Reshaping a minibinder against a Veillonella exporter protein

The target was a threonine/serine exporter family protein from Veillonella, possibly a single domain of it, with this sequence: MTSVELEIILKAGKILLSSGAEISRTEDTMNYIARAMNFKDLEAYVSNRGIFATAKKADGTEITRICNVPEVDINLSKIESVNALSRRVTQKNITIEEIESELNQIDTMPDYSFFGD

The site lay mainly on the target's beta strands, between Glu43 and Val69, and included a loop at Asn48 and Arg49. It offered a mixture of aromatic, aliphatic, polar and charged side chains.

The starting design was an 89-residue minibinder that could not be placed on the target with any confidence: RIKILAKIIVKILDNPNFTKKDFKLIMMVLQDEFSDDEEEIEELVKLIRKLVKKGKLDKLRKAAKKLAKEDFKDDKDFLKEFIELLKKQ

All structures were computed, as was every verdict on whether a substitution helped, hurt or made no difference; nothing was measured. Each round altered the best design so far, called the template.

Round 1 made Leu5Val and Lys7Tyr in the binder's first helix, where neither original residue had contacts that could be assigned. The variant underperformed the starting design in silico. It too lacked a reliable position on the target, leaving no structural explanation.

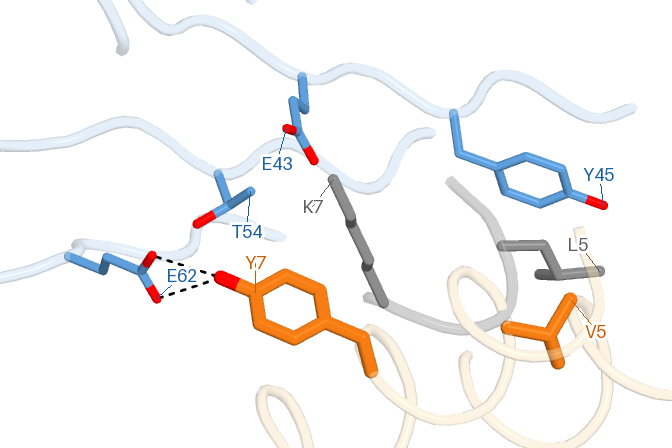
Leu5Val and Lys7Tyr, with old side chains in gray and new ones in orange, near target Glu43, Tyr45, Thr54 and Glu62 in blue. Only one of the repeated predictions is pictured each time, with dashes for its possible hydrogen bonds; a bond that most other predictions lack is treated as absent in the text.

Round 2 returned to the unplaced starting design with Ile8Val in the first helix and Asp32Tyr in the second. This pair came out ahead in the prediction and became the template. The binder now had a defined position, with Val8 against target Phe52 and Thr64, and Tyr32 against target Arg49. The smaller valine may have let the helix settle onto the strands, and an aromatic ring can lie favorably along an arginine, but the two effects could not be separated.

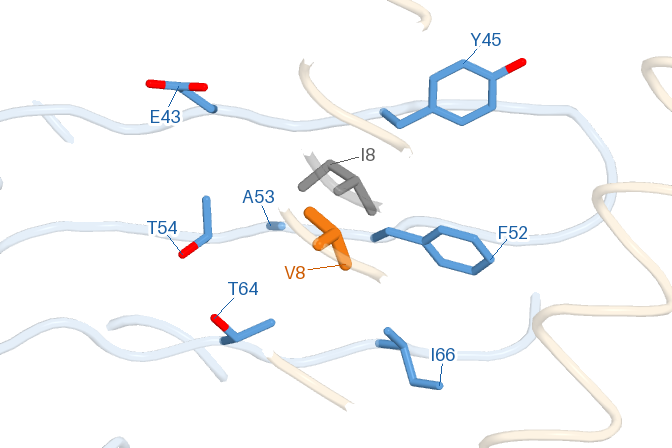
Ile8Val beside target Phe52, Thr54 and Thr64.

Round 3 combined Ile12Phe and Glu33Met. In the first helix, Ile12 had rested on target Ile66; in the second, Glu33 had hydrogen-bonded to target Tyr45 and touched Ser47. The variant was predicted to bind far worse and was dropped. It could no longer be placed reliably, perhaps because phenylalanine crowded the interface or because methionine could not replace the carboxylate's hydrogen bond.

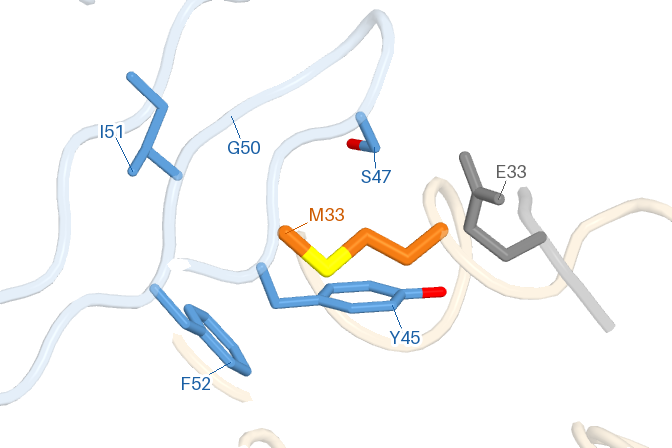
Glu33Met beside target Tyr45, Ser47 and Phe52.

Round 4 shortened two side chains in the second helix through Leu25Val and Glu33Asp. Leu25 had lain against target Ile66, Cys67 and Asn68, and Glu33 against target Tyr45 and Ser47. The variant outperformed the template in silico and replaced it. Val25 kept Ile66 and Asn68 as partners, while Asp33 hydrogen-bonded to both Tyr45 and Ser47. Binder Ile12 also gained target Phe52 and Thr64, although binder Ile4 and Lys11 parted from target Glu43 and Thr64, respectively. Together, the shorter side chains seem to have seated the helices more favorably.

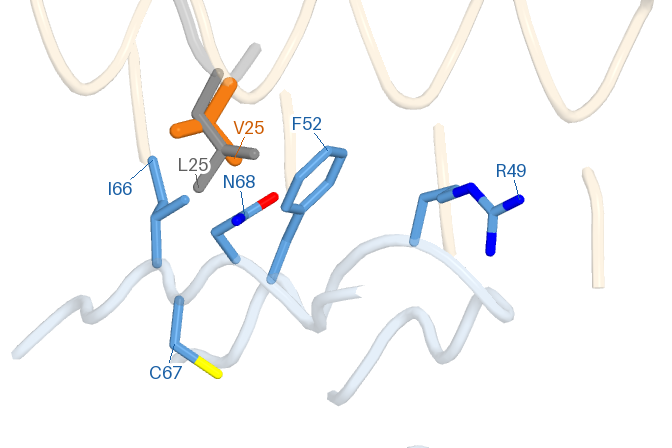
Leu25Val beside target Ile66, Cys67 and Asn68.

Round 5 introduced Leu5Met and Asn15Leu. Leu5 had sat against the target's aromatic Tyr45 and Phe52, while Asn15, in the loop after the first helix, had grazed target Thr64. The variant came out far behind in the prediction, with no dependable binding arrangement. Flexible methionine may have fitted the rings less well, or leucine may have been a poor neighbor for the threonine hydroxyl.

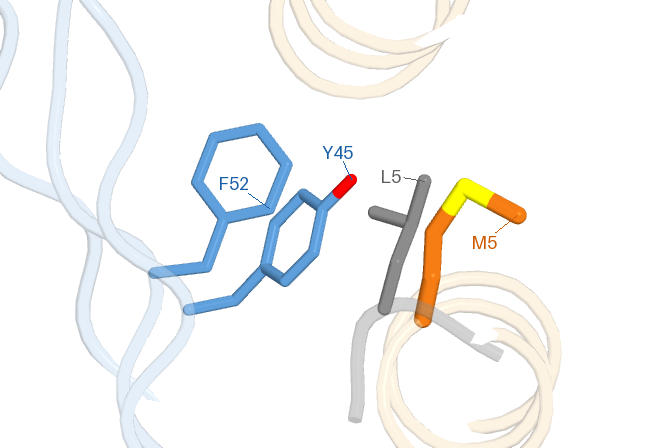
Leu5Met beside target Tyr45 and Phe52.

Round 6 made Ile4Val and Lys7Arg in the first helix. Ile4 had leaned on target Tyr45, and Lys7 had only just reached target Glu43. The result was expected to be a stronger binder, and both substitutions were carried forward. Val4 merely brushed target Ala44 and Tyr45, but Arg7 lay against Glu43 and formed a salt bridge with it. Binder Val8 also reached target Thr54, and binder Asn15 hydrogen-bonded to target Thr64. Arginine's broad, charged tip suits a carboxylate and plausibly helped, though the smaller valine may have contributed too.

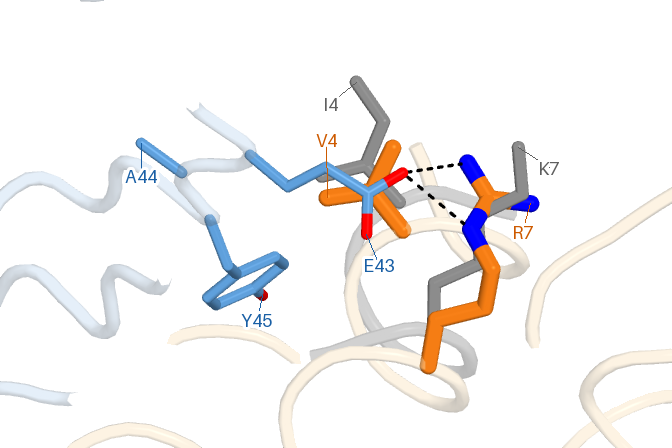
Ile4Val and Lys7Arg beside target Glu43, Ala44 and Tyr45.

Round 7 tested Arg7Met with Lys11Arg. Arg7 had paired with target Glu43, while Lys11, one helical turn along, had touched target Thr54 and formed a salt bridge with Glu62. Predicted binding was far worse, and the binder's position became uncertain. Uncharged methionine cannot keep a salt bridge, which offers one explanation, but the arginine at position 11 could also have been responsible.

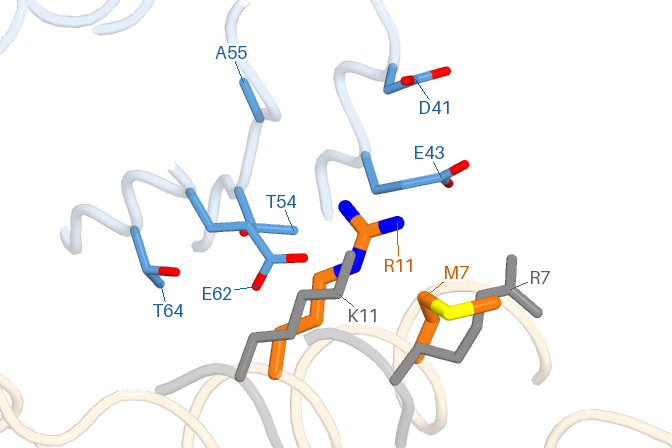
Arg7Met and Lys11Arg beside target Glu43, Thr54 and Glu62.

Round 8 paired Val4Ile with Tyr32Glu. Val4 had lightly touched target Ala44 and Tyr45, and Tyr32 had lain along target Arg49. The variant underperformed the template in silico. Ile4 regained fuller contact with Tyr45 and Glu32 formed a salt bridge with Arg49, yet binder Val8 lost target Thr54, and binder Ile12 and Asn15 lost their packing and hydrogen bond with target Thr64. The local gains apparently did not make up for a poorer fit elsewhere.

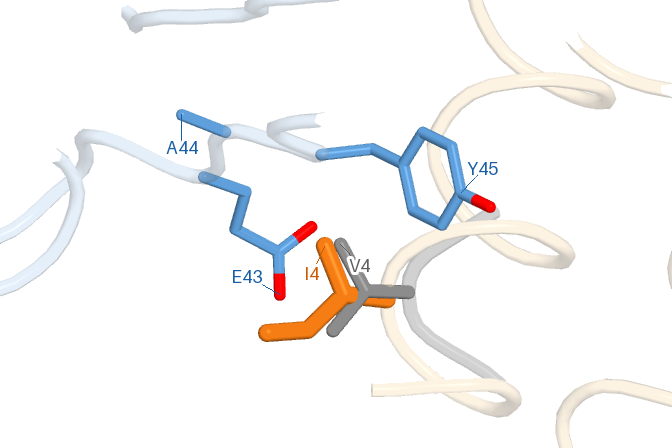
Val4Ile beside target Glu43, Ala44 and Tyr45.

In round 9, Val4Glu and Arg7Lys replaced the valine that skimmed target Ala44 and Tyr45 and the arginine paired with target Glu43. This design was expected to be a much weaker binder. No trustworthy complex emerged. Lysine at position 7 had allowed a defined interface in earlier templates, so suspicion falls partly on the new negative charge near Glu43, although it was not tested alone.

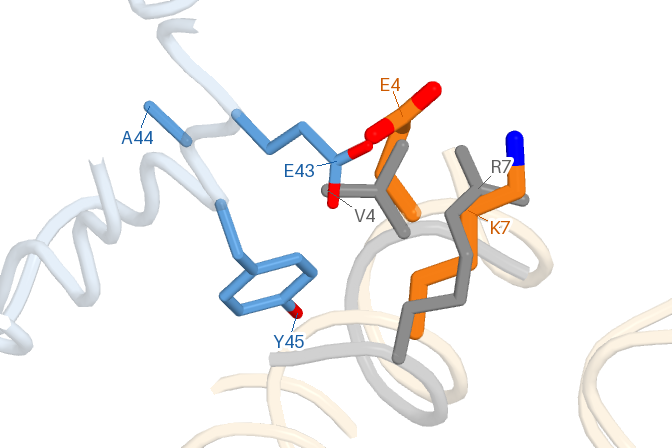
Val4Glu and Arg7Lys beside target Glu43, Ala44 and Tyr45.

Round 10 made the single substitution Val8Phe, where valine had nestled among target Glu43, Phe52 and Thr54. It came out behind in the prediction. The ring kept those partners and added target Ala44, Tyr45, Ala53 and Thr64, and the second helix gained contacts as well. However, binder Arg7 no longer packed against Glu43, nor Lys11 against target Thr54 and Glu62. The bulky ring probably displaced its charged neighbors, a reminder that touching more of the target need not improve a design.

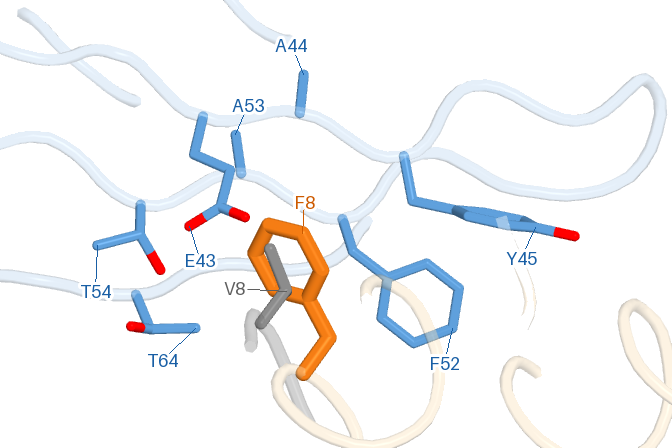
Val8Phe among target Glu43, Tyr45, Phe52, Thr54 and Thr64.

Round 11 brought together Arg1Tyr and Lys11Arg. At the binder's amino terminus, Arg1 had lain against target Tyr45 and hydrogen-bonded to it and to the Val46 backbone; Lys11 had engaged target Thr54 and Glu62. The variant underperformed by a wide margin in silico. Tyr1 made only glancing contact with target Glu27 and Tyr45, whereas Arg11 formed salt bridges with both target Glu43 and Glu62. Packing also shifted, with target Phe52 losing binder Ile12 and gaining binder Leu30. The lost terminal hydrogen bonds are a plausible cause, but Lys11Arg had now appeared in two poor variants and could not be cleared.

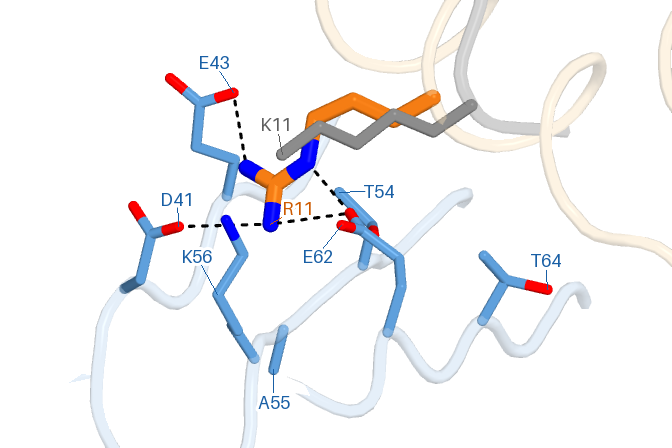
Lys11Arg beside target Glu43, Thr54 and Glu62.

Round 12 applied Arg7Gln and Val8Asp to the arginine paired with target Glu43 and the valine lying against target Glu43, Phe52 and Thr54. The variant was predicted to bind far worse and had no settled position. Removing a positive charge while adding a negative one probably created repulsion with Glu43, and burying aspartate against phenylalanine would also be costly.

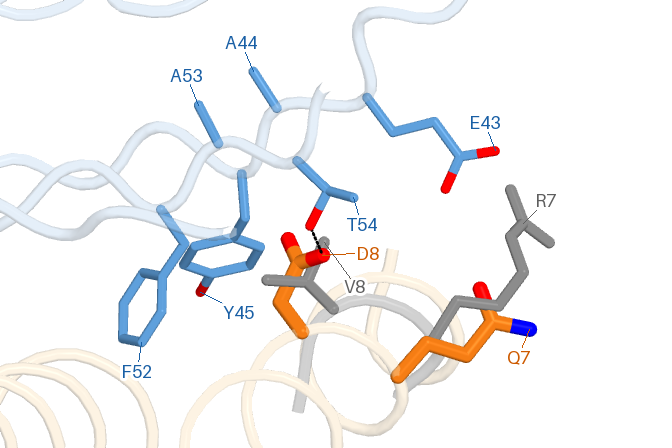
Arg7Gln and Val8Asp beside target Glu43, Phe52 and Thr54.

Round 13 changed the same two residues, with the same original partners, through Arg7His and Val8Pro. The design fell far behind in the prediction, and its interface could not be defined. Histidine is shorter than arginine and usually neutral, while proline lacks the backbone hydrogen that a helix needs, so both the salt bridge and the helix may have suffered.

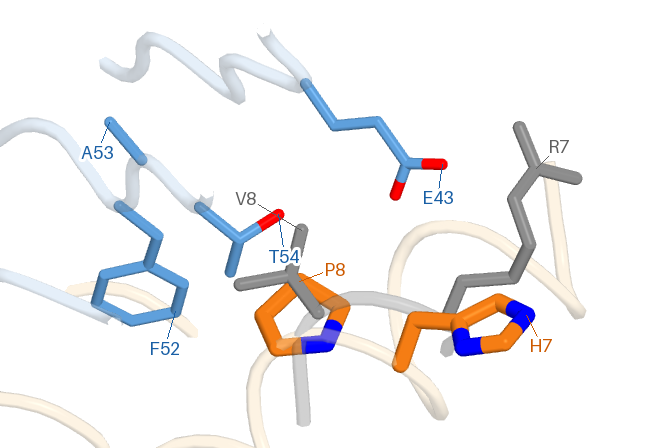
Arg7His and Val8Pro beside target Glu43, Phe52, Ala53 and Thr54.

Round 14 made Asn15Phe and Phe34Lys. Asn15 had hydrogen-bonded to target Thr64, and Phe34, in the second helix, had scarcely reached target Tyr45. The computed outcome was a much weaker binder, without a credible placement. Phenylalanine, like the leucine tried earlier at position 15, has no side-chain group to make that hydrogen bond. Alternatively, replacing the hydrophobic Phe34 with a charge may have disturbed the binder's own fold.

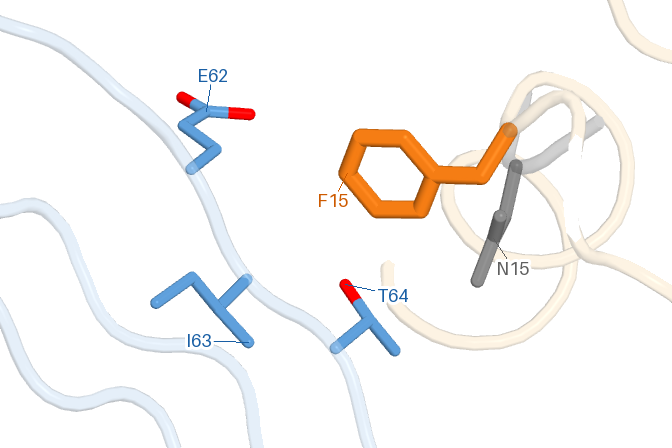
Asn15Phe beside target Glu62, Ile63 and Thr64.

Round 15 tested Met28Lys alone, at a second-helix position where methionine had made only marginal contact with target Asn68. The variant was predicted to bind better and became the template. Lys28 lay against target Arg49 and hydrogen-bonded both to its backbone and to Asn68, while binder Val29 gained contact with target Gly50. Lysine has a reach similar to methionine's but ends in a hydrogen-bond donor, which probably let it link these two parts of the site despite the nearby positive charge.

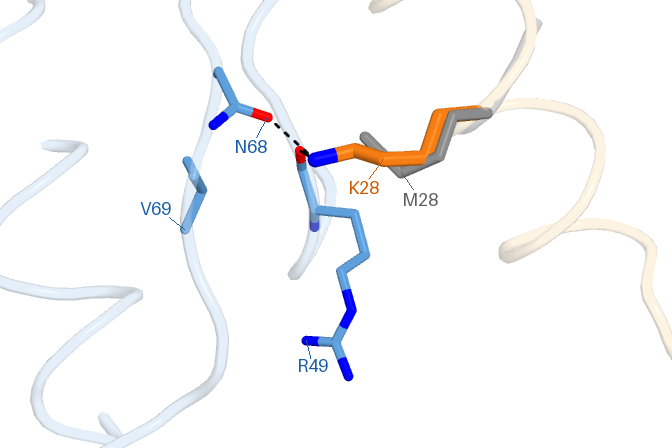
Met28Lys beside target Arg49, Asn68 and Val69.

Round 16 introduced Asn15Asp, where asparagine now both touched and hydrogen-bonded to target Thr64. The variant came out about level in the prediction, and the template kept asparagine. Aspartate preserved both interactions, suggesting that a small polar side chain mattered more here than its charge.

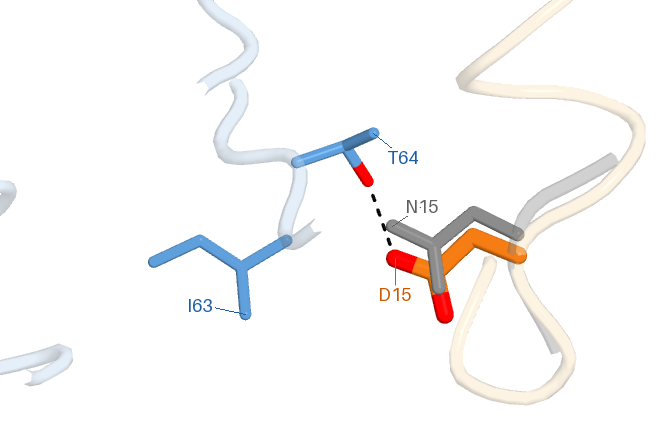
Asn15Asp beside target Ile63 and Thr64.

Round 17 combined Ile9Leu in the first helix with Glu38Pro in the third. Neither original residue had made consistent contact with the target. The variant greatly underperformed in silico. The new residues made no consistent contact either, but binder Lys28 lost its hold on target Arg49, and binder Asn15 its packing against target Thor64. The effect was presumably indirect, through proline distorting a helix or leucine altering the binder's internal packing.

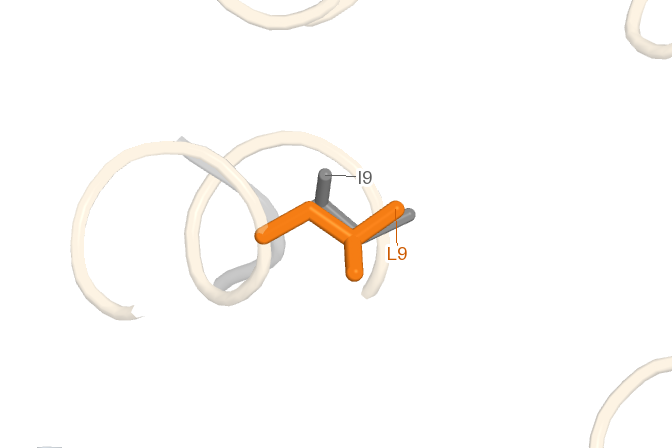
Ile9Leu, with no target residue close enough to be drawn.

Round 18 made Val10Ala in the first helix and Lys21Glu in the second, again at positions without lasting target contacts. Predicted binding was essentially unchanged, and neither substitution was kept. The new side chains also stayed off the target, while binder Val8 gained target Ala53 and binder Asn15 lost its packing against target Thor64. These positions appeared to tolerate a smaller side chain and a reversed charge, at least in combination.

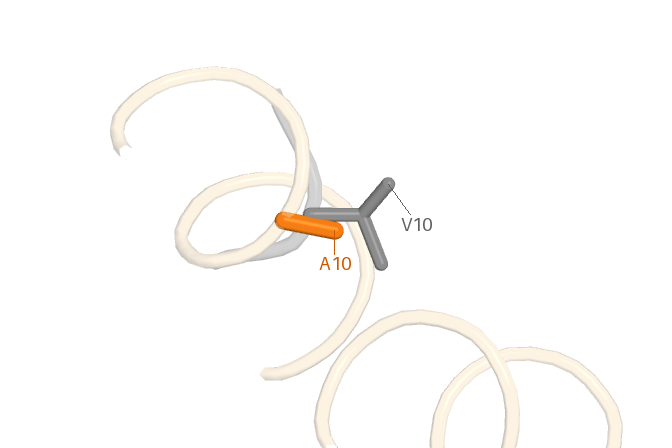
Val10Ala, with no target residue close enough to be drawn.

Round 19 placed Val25Trp and Ile26Leu in the second helix. Val25 had rested on target Ile66 and Asn68, and Ile26 on target Phe52 and Ile66. The variant came out far behind in the prediction and could not be positioned reliably. Tryptophan was probably too large for a space that had accepted leucine and valine, although the altered branching at position 26 may also have mattered.

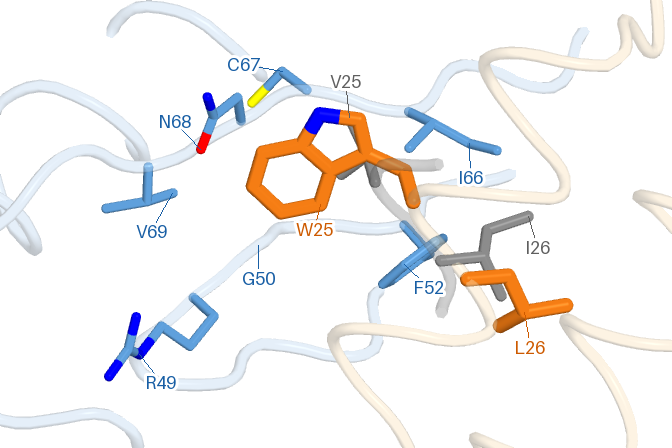
Val25Trp and Ile26Leu beside target Phe52, Ile66 and Asn68.

The best design overall was the template from round 15, carrying Ile4Val, Lys7Arg, Ile8Val, Leu25Val, Met28Lys, Asp32Tyr and Glu33Asp. It had a confidently modelled interface and was predicted to bind far better than the starting design. Its sequence was: RIKVLARVIVKILDNPNFTKKDFKVIMKVLQYDFSDDEEEIEELVKLIRKLVKKGKLDKLRKAAKKLAKEDFKDDKDFLKEFIELLKKQ

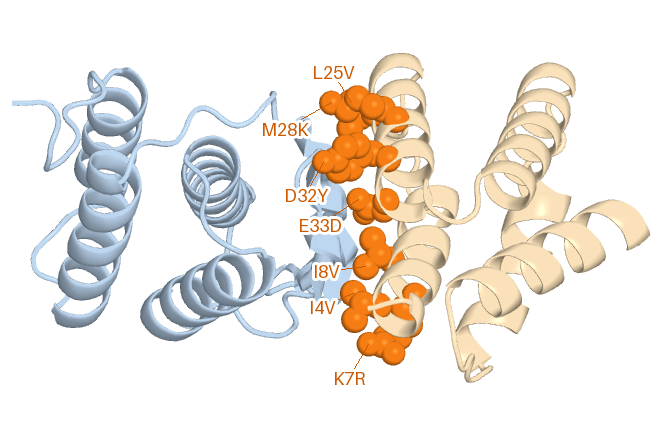
The whole final complex, with the target in pale blue, the binder in pale orange and side chains that differ from the start as orange spheres.

For this target, the predictions favored two helices laying a compact hydrophobic surface across the strands. Binder Leu5, Val8, Ile12, Val25, Ile26 and Val29 covered the patch formed by target Tyr45, Phe52 and Ile66, with Val4 at its edge. Modest aliphatic side chains suited this region, with valine present in the better combinations at positions 4, 8 and 25.

Around that center, the predictions favored polar residues matched to specific partners. Binder Arg7 and Lys11 supplied positive charges for target Glu43 and Glu62. Binder Arg1 donated hydrogen bonds near target Tyr45 and Val46, as Lys28 did at target Arg49 and Asn68. A short carboxylate at position 33 met target Tyr45 and Ser47, tyrosine at 32 lay along target Arg49, and either asparagine or aspartate at 15 served target Thr64. Among the improvements, only Met28Lys was isolated; the others were supported as pairs.

The predictions disfavored phenylalanine at binder position 8, along with combinations that put large rings at 12 or 25, acids at 4 or 8, uncharged residues at 1 or 7, arginine at 11, hydrophobic residues at 15 or 33, or proline within a helix. They favored added contacts and salt bridges when the polar interactions already in place were preserved.